Reading the interface of a minibinder against a folate-pathway kinase

The target is 2-amino-4-hydroxy-6-hydroxymethyldihydropteridine pyrophosphokinase, an enzyme of folate synthesis, from Hyphomicrobiales. The site spans several strands and their neighbouring loops and helices, and the binder is a helical protein of 63 residues. All structures and binding changes here come from a computational model, and none has been observed in an experiment.

Target sequence: MPETVSVLIALGGNVGDVGGAMQRALDRLHAEPETDVIAVSPVYRTPPWGLTDQPMFLNACAELATALPPETLLQRLQAAERGAGRERTTRWGPRTLDIDMIAYGDLDLGTAELTLPHPRLFERAFVLVPLADIAPGRMIAGTRVREAVDRTDRTGIEPSDVVLQVPR

Starting binder: SIDPKRAEKLLKQVIKLVKKLQKEGESEKAILHEARVFLKREGVEMYSELFQYVIKKAYEFMQ

The binder meets the target through its second helix (K29, H33, E34, R36, V37, K40), the following loop (E45, M46, Y47) and its third helix (I55, Y59). Each variant is built on the running best, initially the starting binder, and compared with it.

1. Would the Y47L variant be a stronger or a weaker candidate for binding the target? Result: Weaker, the model predicts. In the binder's loop, Y47 lies against target G137 and R138 and hydrogen-bonds to their backbone. Leucine touches target S6 and R138, but its side chain cannot form hydrogen bonds. Binder H33 also loses its hold on target D36, and these losses may outweigh a new salt bridge from binder K29 to that aspartate.

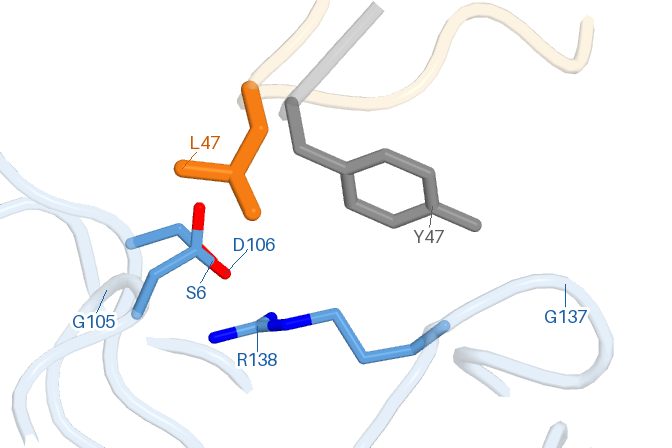
Y47L near target S6, G137 and R138, with the old side chain gray, the new one orange and target residues blue. The close-ups each come from a single predicted structure, whose polar contacts are dashed; some don't hold up in repeat predictions, and the text doesn't count them.

2. What is the net effect on binding when the running best is altered to give the H33R/K40H variant? Result: A large predicted loss. Binder H33 normally hydrogen-bonds to target D36 and the backbone of V37 and P167, while binder K40 pairs with target E63. The model cannot place this variant reliably, so neither substitution can be singled out.

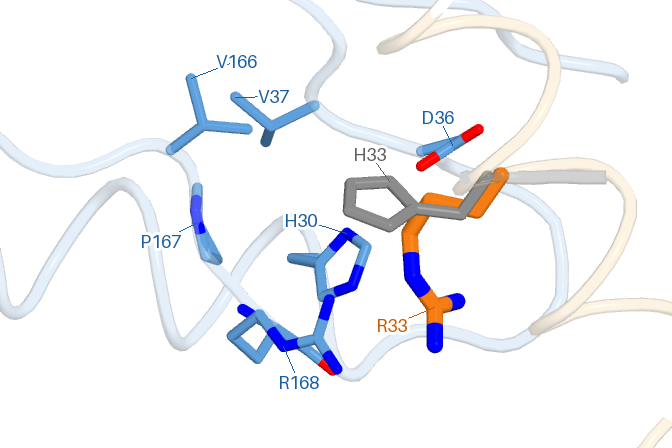
H33R, laid onto the earlier design's pose, near target H30, D36, V37 and P167.

3. Is binding to the target preserved, improved, or reduced following H33R alone? Result: Greatly reduced, by prediction. Again no dependable complex emerges, so this substitution is enough to unsettle the starting design. A compact imidazole ring probably bridges the polar groups around target D36 better than a long, flexible arginine.

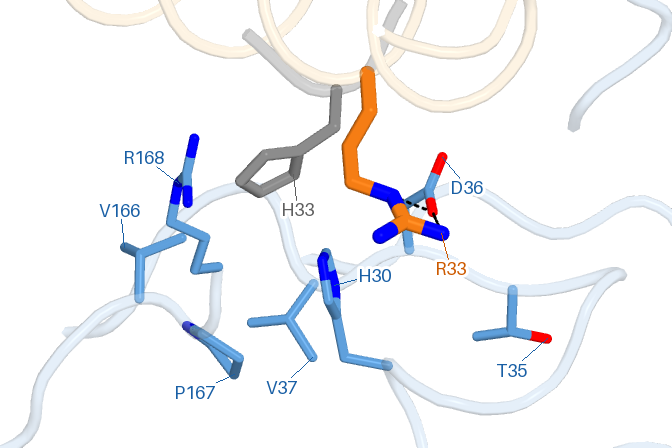
H33R beside target H30, D36, V37 and P167.

4. Would E45D make a stronger or a weaker candidate? Result: Much weaker, as modelled. Binder E45 sits in the loop, close to the like charge of target E63. Aspartate keeps that charge on a shorter side chain. The binder's placement becomes uncertain, and the contacts do not explain why.

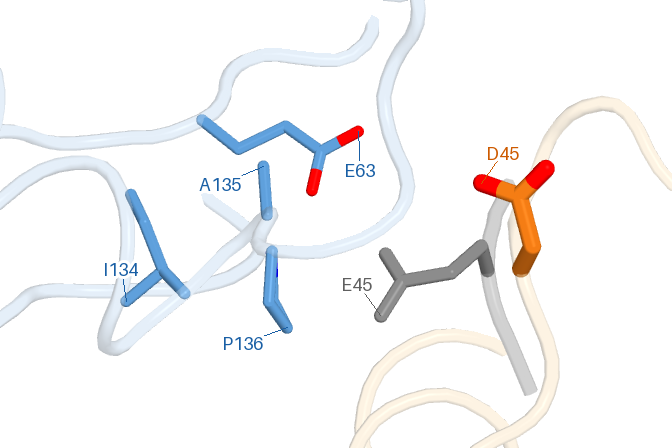
E45D near target E63, I134, A135 and P136.

5. What is the net effect of I55L on binding? Result: A net loss is predicted. Both side chains rest against target M1 from the binder's third helix. Farther off, binder K29 loses its hydrogen bond to the backbone of target T35, but the local contacts offer no clear cause.

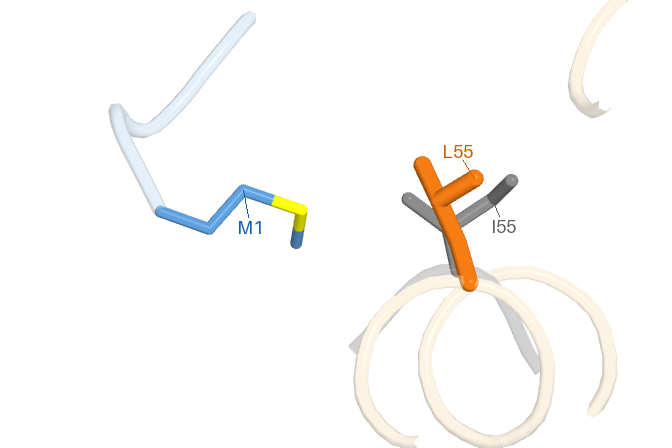
I55L beside target M1.

6. Is binding preserved, improved, or reduced following K29H? Result: Sharply reduced in the model, which finds no trustworthy arrangement. Binder K29 hydrogen-bonds to the backbone of target H30, E32 and T35. Lysine's long reach and charged tip suit a cluster of carbonyls, which a shorter, mostly neutral histidine probably cannot satisfy.

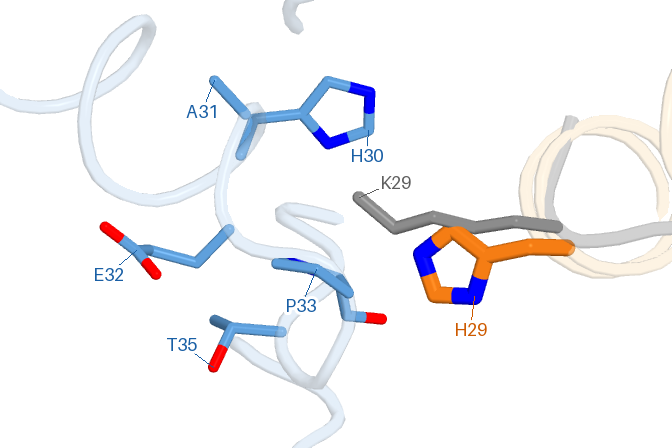
K29H, laid onto the earlier design's pose, near target H30, E32, P33 and T35.

7. Would H33R/V37R be a stronger or a weaker candidate? Result: Weaker, the prediction suggests. Binder R33 still touches target H30 and D36 but lacks histidine's hydrogen bonds. Binder R37 keeps valine's contact with target I38, adds V166, and takes over the bonds to the backbone of target V37 and P167. That may be why a complex survives, although binder K29 loses its backbone bonds.

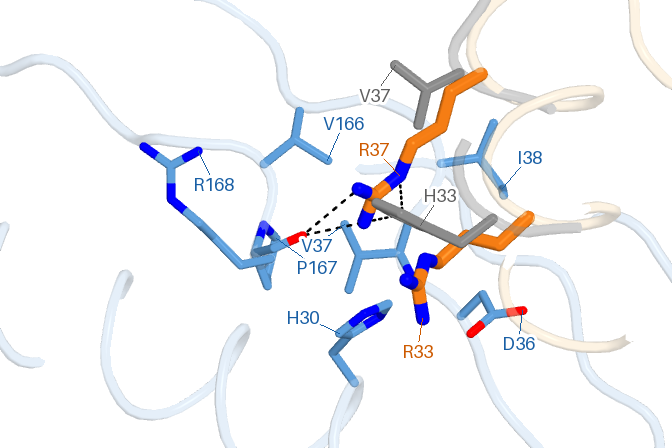
H33R/V37R among target H30, D36, V37, I38, V166 and P167.

8. What is the net effect on binding of Y47N/K56T? Result: A large computed loss, with no reliable docking. Asparagine removes the ring that lies against target G137 and R138, while binder K56, in the third helix, has no lasting target contact to lose. Position 47 is the likelier cause, but the pair does not prove it.

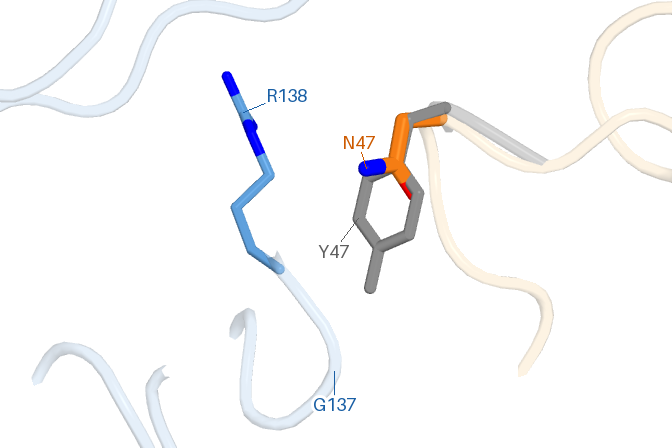
Y47N, laid onto the earlier design's pose, near target G137 and R138.

9. Is binding preserved, improved, or reduced following H33R/Y47E? Result: Reduced, according to the model. Binder E47 trades tyrosine's backbone bonds for a salt bridge with target R138 and contact with S6. Binder R33 bonds to the backbone of target P167 and R168, losing histidine's bonds to D36 and V37. As in variant 7, binder K29 lets go of the target backbone, suggesting that arginine at 33 disturbs this neighbour.

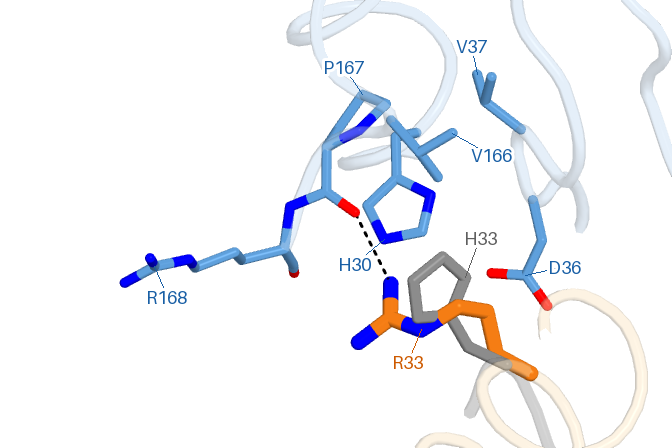
H33R near target H30, D36, P167 and R168.

10. Would K40H/Y47L be a stronger or a weaker candidate? Result: Stronger, the model predicts. Binder H40 gives up lysine's salt bridge with target E63 and contact with I38, but settles against A39 and I134 and keeps the bond to the I134 backbone. Binder L47 touches target S6, G105 and R138, and binder E45 moves from target E63 toward G137. Since Y47L alone is unfavorable, H40 appears to help in its company, perhaps by letting the loop reseat. This variant becomes the running best.

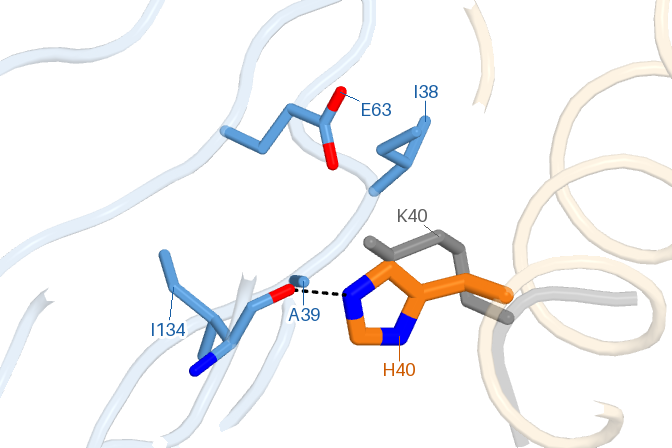
K40H among target I38, A39, E63 and I134.

11. What is the net effect on binding of I55V/Y59V? Result: A large predicted loss. In the running best, binder Y59 leans on target M1 and I55 only grazes it. Smaller valines could weaken that contact or the helix itself, but the complex is too uncertain to tell.

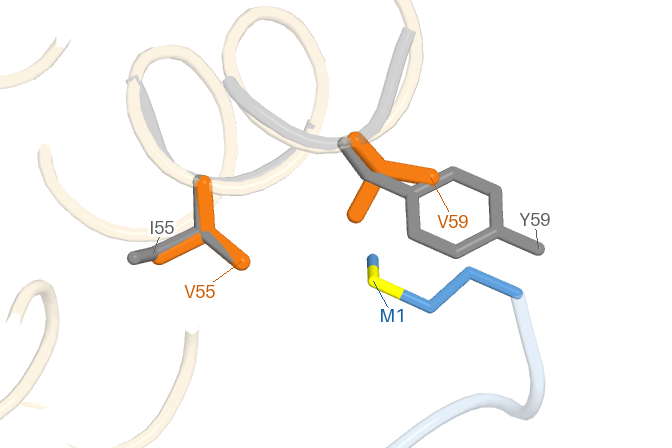
I55V/Y59V, laid onto the earlier design's pose, beside target M1.

12. Is binding preserved, improved, or reduced following V37G/L47F? Result: Greatly reduced, as computed. Glycine nearly erases binder V37's contact with target I38 and is a poor helix former. Binder F47 retains target S6 but loses G105 and R138. Both patches thin out, so either substitution could be responsible.

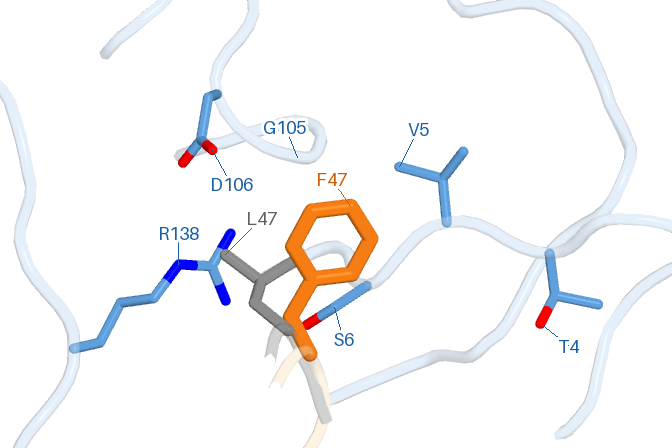
L47F near target S6, G105 and R138.

13. Would E34Q/R36M be a stronger or a weaker candidate? Result: Much weaker in the model, with no convincing placement. Binder E34 has no steady partner in the running best, whereas binder R36 forms a salt bridge with target D36 and lies along I38 and A65. Methionine cannot supply that charge, a plausible cause that this pair does not isolate.

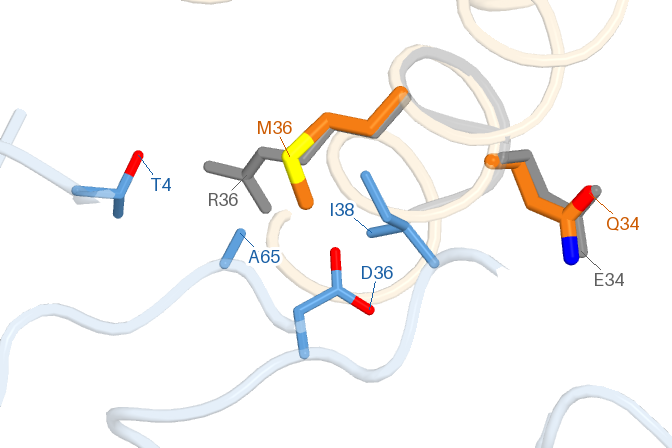
E34Q/R36M, laid onto the earlier design's pose, near target D36, I38 and A65.

14. What is the net effect on binding of E45N/K56M? Result: A large loss is predicted, and the binder's position is unresolved. Binder E45 now touches target G137 and bonds to the R138 backbone, while binder K56 only brushes target M1. Removing a negative charge near an arginine may hurt, though K56M could also contribute.

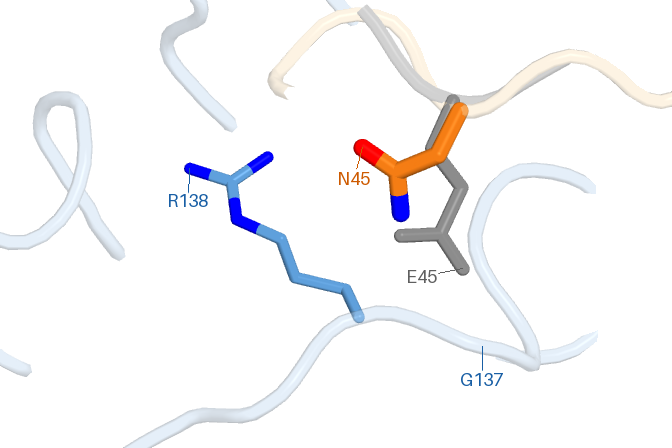
E45N, laid onto the earlier design's pose, near target G137 and R138.

15. Is binding preserved, improved, or reduced following V37R? Result: Greatly reduced, by prediction. Binder R37 leaves target I38 for V166, without the backbone bonds it makes in variant 7. The binder shifts, and its H33 loses the bond to target V37. Arginine seems too long to share this space comfortably with H33.

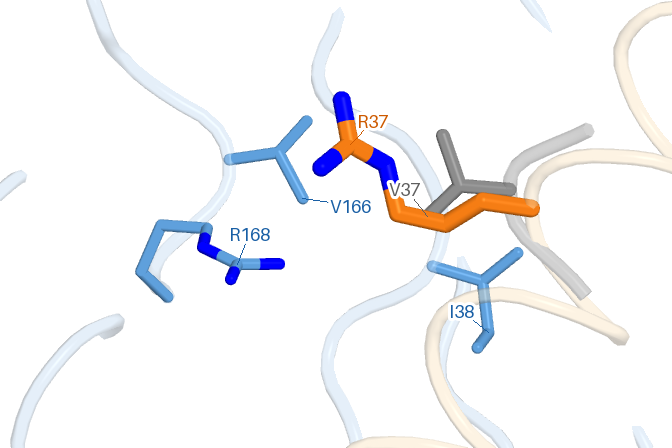
V37R near target I38, V166 and R168.

16. Would E45D, on the present running best, be a stronger or a weaker candidate? Result: Stronger, the model predicts. Binder E45 touches target G137 and bonds to the R138 backbone, whereas D45 lies against R138 and forms a salt bridge with it. The contrast with variant 4 probably reflects context: with H40 and L47 present, position 45 faces a positive partner instead of target E63. The substitution is kept.

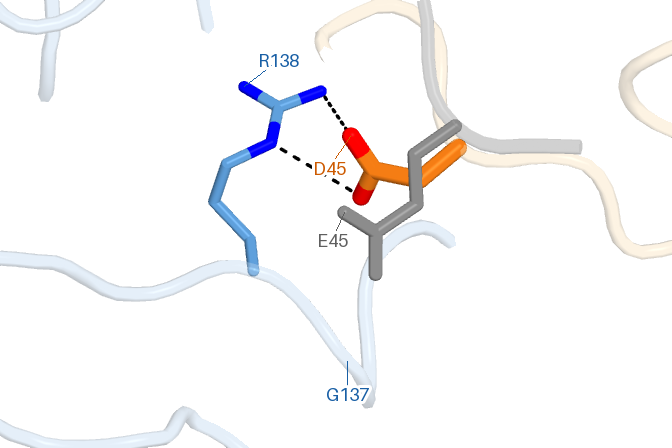
E45D beside target G137 and R138.

The overall best is K40H/E45D/Y47L, which has a confidently modelled interface and is predicted to bind far better than the starting design.

Final binder: SIDPKRAEKLLKQVIKLVKKLQKEGESEKAILHEARVFLHREGVDMLSELFQYVIKKAYEFMQ

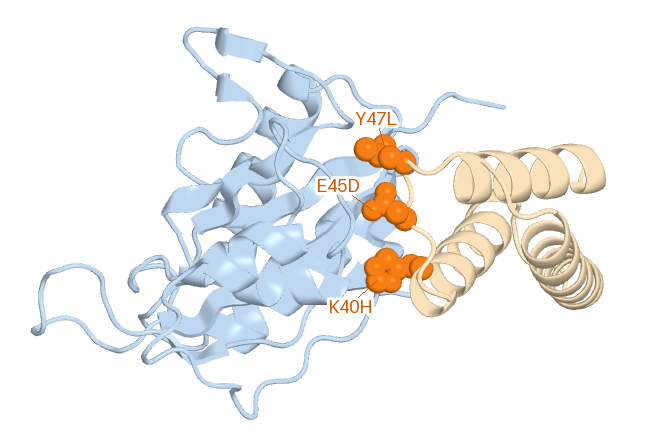
The final complex, with the target pale blue, the binder pale orange and the side chains that differ from the start as orange spheres.

For this target, the predictions favor a second helix that matches the exposed backbone and strand surface. Binder position 29 suits lysine, reaching the backbone of target H30, E32 and T35, and position 33 suits histidine, bonding to target D36 and the backbone nearby. Position 37 suits a compact hydrophobic side chain against target I38. Binder R36, paired with target D36, and I55 and Y59, against target M1, are worth retaining, although R36 and Y59 are changed only alongside other residues.

The predictions also favor binder H40 against target A39 and I134, L47 against target S6, G105 and R138, and D45 paired with target R138, with the untested M46 touching target S6 and A65. The substitutions belong together, since Y47L and E45D each lower predicted binding when made alone in the starting design. The changes to avoid are histidine at 29, arginine at 33 or 37, leucine at 55 and, more tentatively, glycine at 37 or loss of charge at 36 or 45.